# Editing a minibinder against dephospho-CoA kinase

The target was dephospho-CoA kinase from Verrucomicrobiota.

Target sequence: MSRTAGVRCGGVAFLHSQQVQFHGAHSGESRLGQRPVMSTVYGLTGGVGMGKSTVARLLAKAGLPVLDTDDLAREVVQPGEPALEAISEEFGMEFIGSDGGLDRERMAGRVFDDEAARDKLEAIIHPRVREQWLEAISGWRASGRDGVVVIPLLFEVVAESSFDRVLCVACTADTQRQRLRARSWSDAQIDGRIAAQMPIEEKMERADCVIWNEGAQEVLREQLTRIGVLGTSLP

Starting binder sequence: MSLKIKNKIIEPKDDEITKEIIKLVNEYLKKKGSKEKIEIKDINAALIPADKKTGKIHYIFVKLKSGKIIQIA

Predicted structure:
Amino acid sequence: MSRTAGVRCGGVAFLHSQQVQFHGAHSGESRLGQRPVMSTVYGLTGGVGMGKSTVARLLAKAGLPVLDTDDLAREVVQPGEPALEAISEEFGMEFIGSDGGLDRERMAGRVFDDEAARDKLEAIIHPRVREQWLEAISGWRASGRDGVVVIPLLFEVVAESSFDRVLCVACTADTQRQRLRARSWSDAQIDGRIAAQMPIEEKMERADCVIWNEGAQEVLREQLTRIGVLGTSLP
Amino acid sequence: MSLKIKNKIIEPKDDEITKEIIKLVNEYLKKKGSKEKIEIKDINAALIPADKKTGKIHYIFVKLKSGKIIQIA
Repeated sequence: MSRTAGVRCGGVAFLHSQQVQFHGAHSGESRLGQRPVMSTVYGLTGGVGMGKSTVARLLAKAGLPVLDTDDLAREVVQPGEPALEAISEEFGMEFIGSDGGLDRERMAGRVFDDEAARDKLEAIIHPRVREQWLEAISGWRASGRDGVVVIPLLFEVVAESSFDRVLCVACTADTQRQRLRARSWSDAQIDGRIAAQMPIEEKMERADCVIWNEGAQEVLREQLTRIGVLGTSLP
Repeated sequence: MSLKIKNKIIEPKDDEITKEIIKLVNEYLKKKGSKEKIEIKDINAALIPADKKTGKIHYIFVKLKSGKIIQIA
């Protein structure tokens, strides 16, 4: 399958709907009259604590399908999932809990301070998570729906070619630390998590659009509308 | 306008980019009827979000050290 061509983005009509964003109200007019359906698939990334979940929530409330890869990572190790056989073969049956799913607490302990074990676990989980969001993208394209996949490490895992547009949520370093401290993270935890990711400046440079998450949520919504991610649909 | 400043968090310093941002902010505030005058010492950070493909600038955001956000569309 060759590289993504930009042609799938050229047929999407832009509708202007900022003034009609009401709680409990929506304009049916913006759901009518759209041209032949072309999907736009968005990748959403950003720095730890910078507000990816807030943006994802706004998009979901506006009616876009949103798929979070952290949720998928939990789903692929639920009872009955194929990844569990691979985990039991690699690590042993003691990591399968009494409910038949992954014993996440025991596994966290097993891979704590053991990079080789973390790599082996990721090698089992990551391909299955990727398979699921690729399948979701295929479904959205087949039905002509826009959709969003939230991938914190989107660039680090070289996933950008799967998306028509990549959005990066960012804020100032001061706000990032304030938000992470509000989650009771120590400075050491904050420093370690930031150091484990690509610098935010590089993510912002590589993304197609940057969403700046400072201030009120209405400003976030305005940004999403202006860049065309939120269409004419109203909640 | 340099592509290097788009989609980048701009920390204020004694350079031409910061001087231009300050000029734009103060012109905007004057047009809005504000008597406020912003200096380099008041600025925490700025961002000029732009569409990478088209180069279209969506906003000029300036965060003041007070926490106030000035949004120039």

All structures here came from modelling, and every effect on binding was predicted from them rather than measured.

## I69V

The binder's I69, on its third strand, rested against the target's E214. The I69V mutant was built from the starting design, the initial parent sequence, and was predicted to be neither a stronger nor a weaker binder. Valine kept the contact with E214, so the extra carbon of isoleucine seemed dispensable. The edit was not kept.

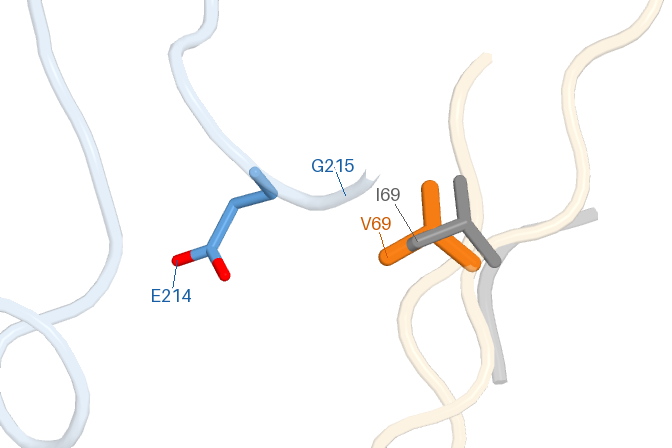
I69V near the target's E214 and G215, with the old side chain in gray, the new one in orange and target residues in blue. Each close-up shows one of several predicted models, with close polar atoms joined by dashes; the text counts only contacts that most of the models share.

## Q71L

Further along that strand, Q71 formed a hydrogen bond with the target's E222. Modelling suggested that, upon Q71L, the binder lost affinity, and the edit was dropped.

Leucine only grazed E222. Elsewhere, the binder's Y59, F61 and I69 gained contacts, while its K63 lost a hydrogen bond to the target's T172. A nonpolar side chain was probably a poor neighbour for the carboxylate of E222.

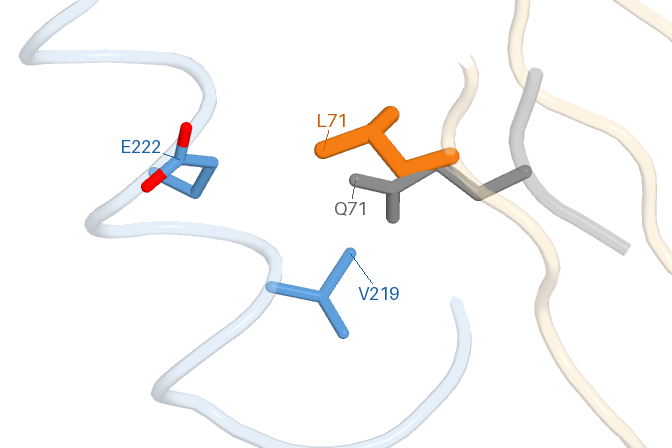
Q71L beside the target's V219 and E222.

## L47F and K63Y

L47, on the first strand, lay against the target's W212. K63, on the second, touched W212, hydrogen-bonded to the target's T172 and T175, and formed a salt bridge with its E214. With L47F and K63Y together, predicted binding held steady, and the parent sequence stayed in place.

F47 spread across the target's M204, V210 and W212. Y63 touched T172 and hydrogen-bonded to W212 and E214, but the salt bridge and the bonds to the threonines were gone. Gains and losses may have cancelled, though neither edit was tested alone.

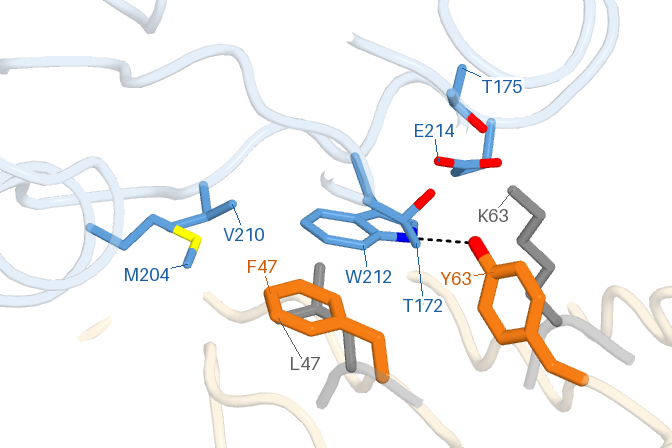
L47F and K63Y among the target's T172, T175, M204, V210, W212 and E214.

## D51P

D51, in a binder loop, formed a salt bridge with the target's R165. With D51P, binding was predicted to be poorer, and the mutant was set aside.

Proline touched the target's C209 and I227, and the neighbouring binder residue K52 gained hydrogen bonds to the target backbone, while the binder's H58 slipped off I227. The new contacts apparently could not replace the charge pair with R165.

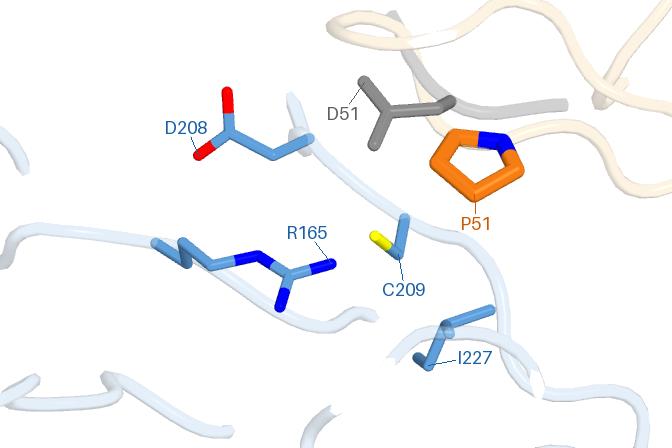
D51P with the target's R165, D208, C209 and I227.

## N44K

N44, on the first strand, hydrogen-bonded to the target's D174. Once it became lysine, binding was expected to decrease relative to the parent sequence, which was retained.

K44 made a salt bridge with D174, but the binder's K63 lost its hydrogen bond to the target's T172. These contacts did not clearly explain the decline. One possibility was that an exposed salt bridge paid too little for restraining a long, flexible side chain.

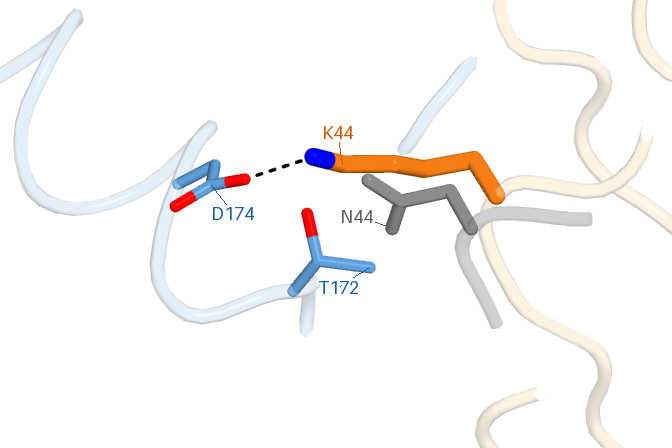
N44K near the target's T172 and D174.

## K8L

The binder's loop residue K8 made only glancing contact with the target's M204. The K8L mutant was built from the parent sequence and came out as a far weaker binder in the prediction, so it was discarded.

The model could not place it reliably on the target, leaving no contacts to interpret. Lysine may have suited the nearby acidic target residues or supported the binder's own structure.

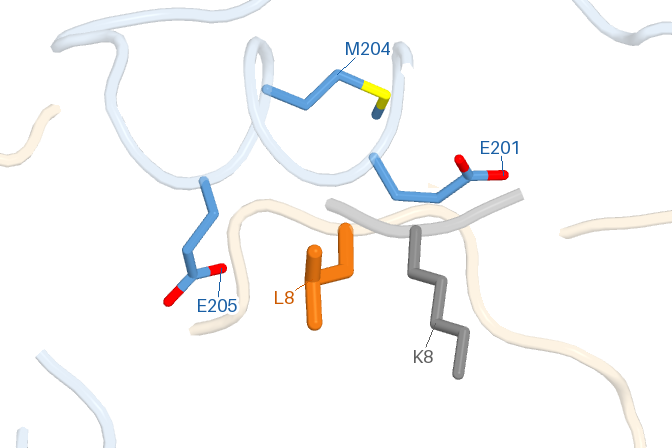
K8L near the target's E201, M204 and E205.

## A46I and K52E

A46, on the first strand, just brushed the target's W212. K52, in a loop, hydrogen-bonded to the backbone of the target's R206, lay against its D208, and also bonded to D208 backbone to backbone. Modelling suggested that, upon A46I and K52E, the binder lost much of its affinity. Neither edit was kept.

No trustworthy binding arrangement emerged. Glutamate could have been repelled by D208, or isoleucine could have crowded the interface, but the mutant did not separate these possibilities.

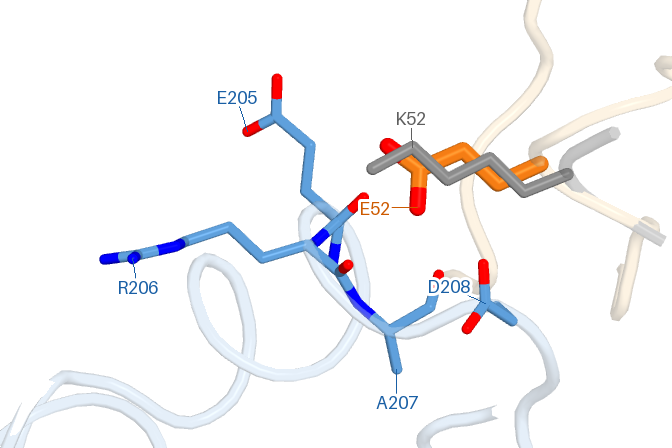
K52E, with the mutant laid onto the earlier design's pose, beside the target's E205, R206, A207 and D208.

## K8R and K63Q

Here K8, at the edge of the target's M204, became arginine, and K63, which engaged the target's T172, T175, W212 and E214, became glutamine. Predicted binding deteriorated sharply against the parent sequence, and both edits were dropped.

R8 gained a salt bridge with the target's E205. Q63 still touched and hydrogen-bonded to E214 but gave up the salt bridge and its other partners. That loss was a plausible cause, although position 8 had already appeared sensitive and either edit could have been responsible.

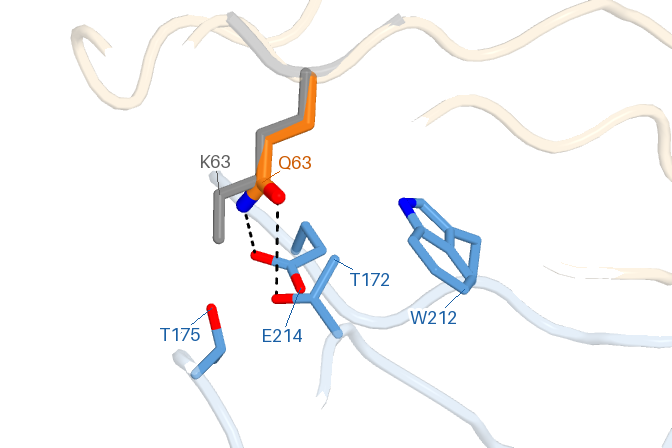
K63Q with the target's T172, T175, W212 and E214.

## K52Y

K52, which held the target backbone at R206 and D208, was next changed alone. With K52Y, binding was likely to be far poorer, according to the model, and the parent sequence stood.

The mutant's position on the target was too uncertain to give contacts. A rigid, uncharged ring presumably could not stand in for a flexible, positive side chain beside D208 and backbone carbonyls.

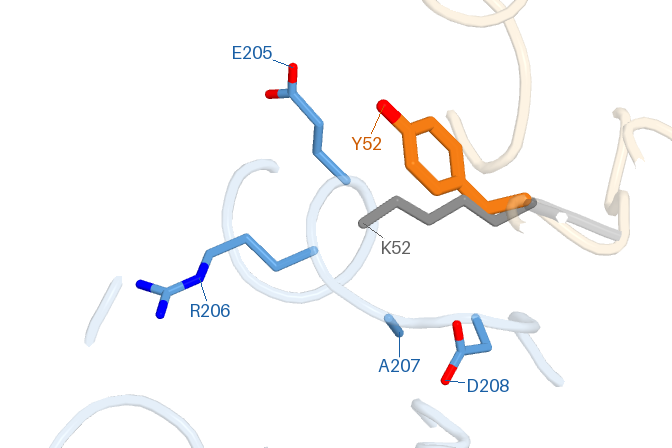
K52Y beside the target's E205, R206, A207 and D208.

## H58A

H58, on the second strand, leaned against the target's R226 and I227 and used its backbone to hydrogen-bond to R226. Once it was trimmed to alanine, binding was expected to decrease greatly, and the edit was rejected.

The backbone bond survived, and the binder's K52 gained one to the backbone of the target's E205, but the packing against R226 and I227 vanished. The surface covered by the histidine ring therefore seemed important.

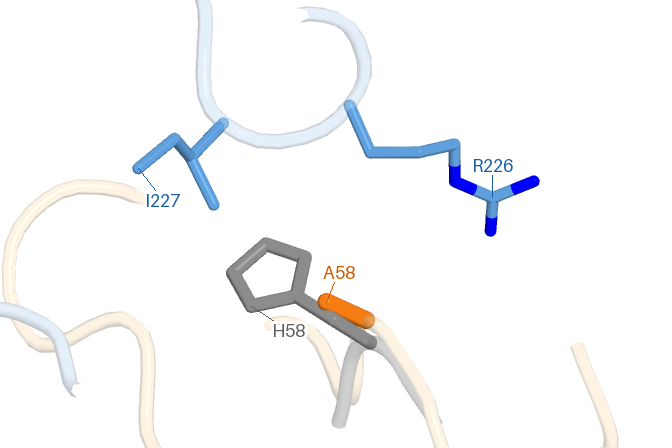
H58A next to the target's R226 and I227.

## D51M

The D51M mutant was built from the parent sequence by replacing the aspartate that paired with the target's R165. It was predicted to be by far the weaker binder and was not carried forward.

Methionine touched the target's C209 but made no salt bridge. As two very different nonpolar residues had now fared poorly here, the missing negative charge was the likeliest shared cause.

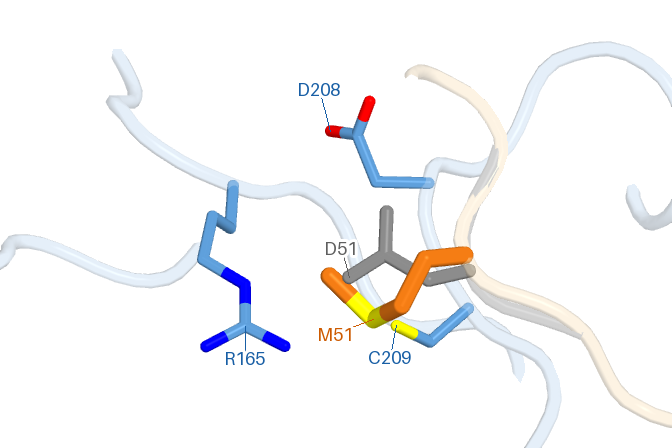
D51M with the target's R165, D208 and C209.

## I69V and A73K

I69 rested on the target's E214, while A73, the binder's last residue, scarcely reached the target's R226. Modelling suggested that, upon I69V and A73K, the binder gained affinity. This mutant became the parent sequence.

V69 stayed against E214, and K73 formed a salt bridge with the target's E222. The binder's D51 also gained contact with the target's C209, and its K53 bonded to the backbone of the target's D164. Because I69V alone had made no clear difference, A73K probably drove the gain, perhaps by bringing positive charge to an acidic spot on the target helix.

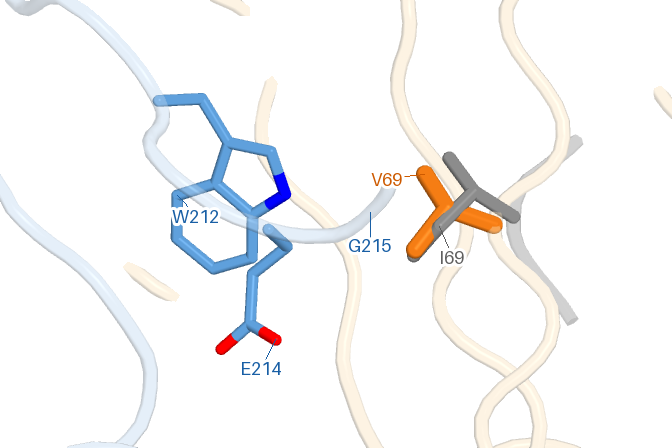
I69V near the target's W212, E214 and G215.

## P49A

P49, on the first strand, lightly touched the target's V210. With P49A, predicted binding improved over the parent sequence, and the edit was carried forward.

Alanine touched V210 just as lightly, so the contacts did not explain the gain. Proline lacks a backbone amide hydrogen and often distorts strands, so removing it may have let this strand settle better.

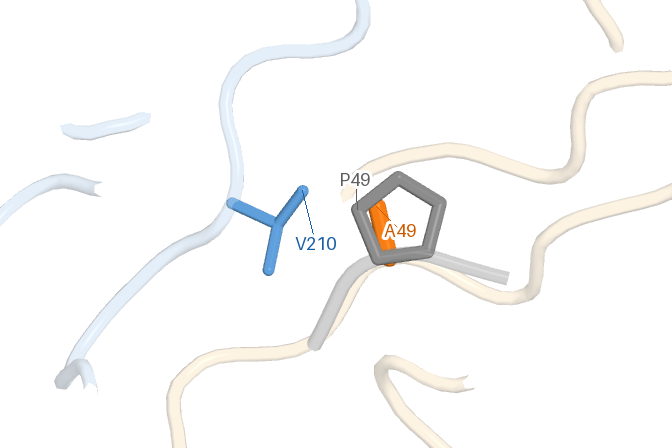
P49A beside the target's V210.

## F61L

F61, on the second strand, sat against the target's W212, V219 and Q223. With F61L, binding was predicted to be better, and this mutant became the parent sequence.

Leucine kept W212 and Q223 but no longer reached V219. The binder's I9, A45 and K52 gained contact with the target's T172, W212 and A207, respectively. Meanwhile, the hydrogen bonds from the binder's K63 to T172 and from its Q71 to the target's E222 were lost, so neither seemed essential. The smaller side chain may have allowed a closer overall fit.

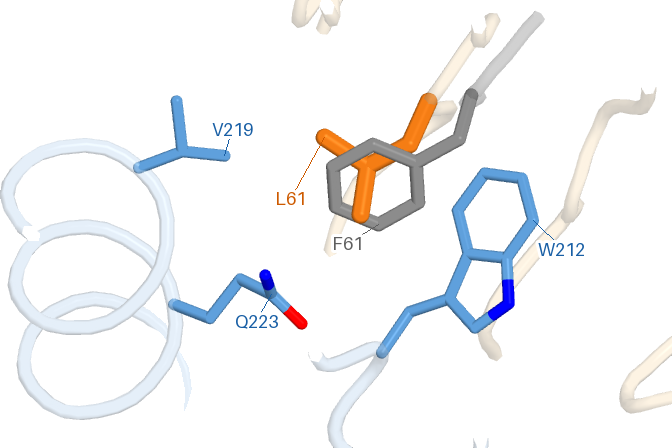
F61L with the target's W212, V219 and Q223.

## K52R

K52 now lay along the target's R206, A207 and D208, with hydrogen bonds to the backbone of R206 and D208. Once it became arginine, binding was expected to stay level with the parent sequence, and the edit was not adopted.

R52 preserved those contacts and added a salt bridge with D208, with no clear benefit. Alongside the glutamate and tyrosine mutants, this suggested that a long, positive side chain was what the position needed.

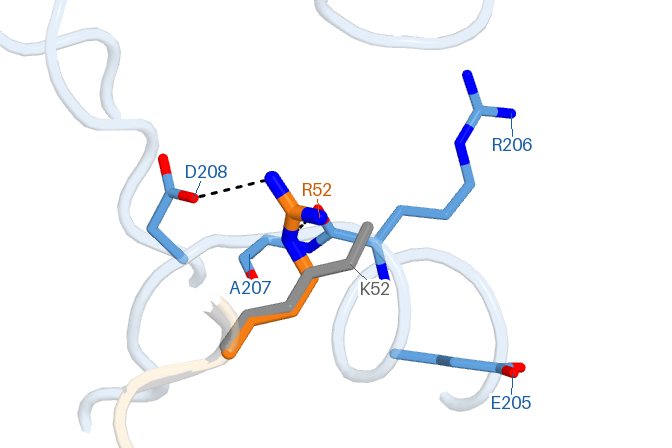
K52R beside the target's E205, R206, A207 and D208.

## The final design and what the target wants

The best design carried P49A, F61L, I69V and A73K. It was predicted to bind far better than the starting design, and its interface was modelled with confidence.

Final binder sequence: MSLKIKNKIIEPKDDEITKEIIKLVNEYLKKKGSKEKIEIKDINAALIAADKKTGKIHYILVKLKSGKVIQIK

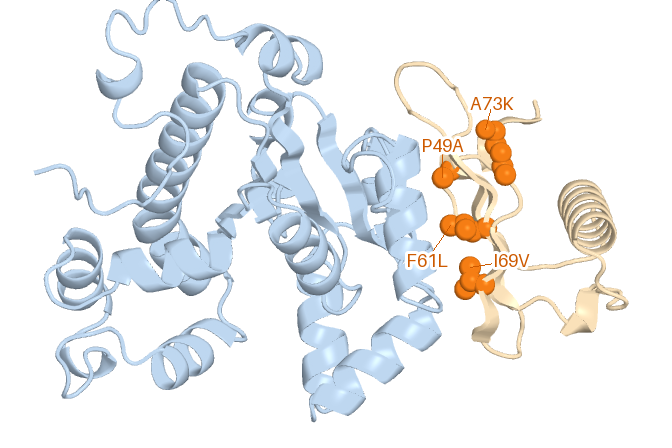
The final complex, with the target in pale blue, the binder in pale orange and the side chains that differ from the start as orange spheres.

The predictions favored a nonpolar centre, with the binder's A45, L47 and L61 against the target's W212, and leucine preferred to phenylalanine at 61. Beside it, the binder's H58 and Y59 covered the target helix bearing Q223, R226 and I227, and the ring at 58 appeared worth keeping. Alanine was favored over proline at binder position 49, while 69 accepted valine or isoleucine.

Around that centre, the predictions favored aspartate at binder position 51 for the target's R165, and lysine or arginine at 52 for the target's R206 to D208 stretch. Lysine at 63 served the target's T175 and E214, though tyrosine was tolerated alongside L47F. Lysine also seemed helpful at 73, even though in the final model its contact was a backbone hydrogen bond to the target's R226 rather than the salt bridge to E222.

The predictions argued against nonpolar replacements at binder positions 8, 51 and 71, tyrosine at 52, alanine at 58 and lysine at 44. They also gave no reason to pursue a new salt bridge for its own sake, since several mutants gained one without any predicted improvement in binding.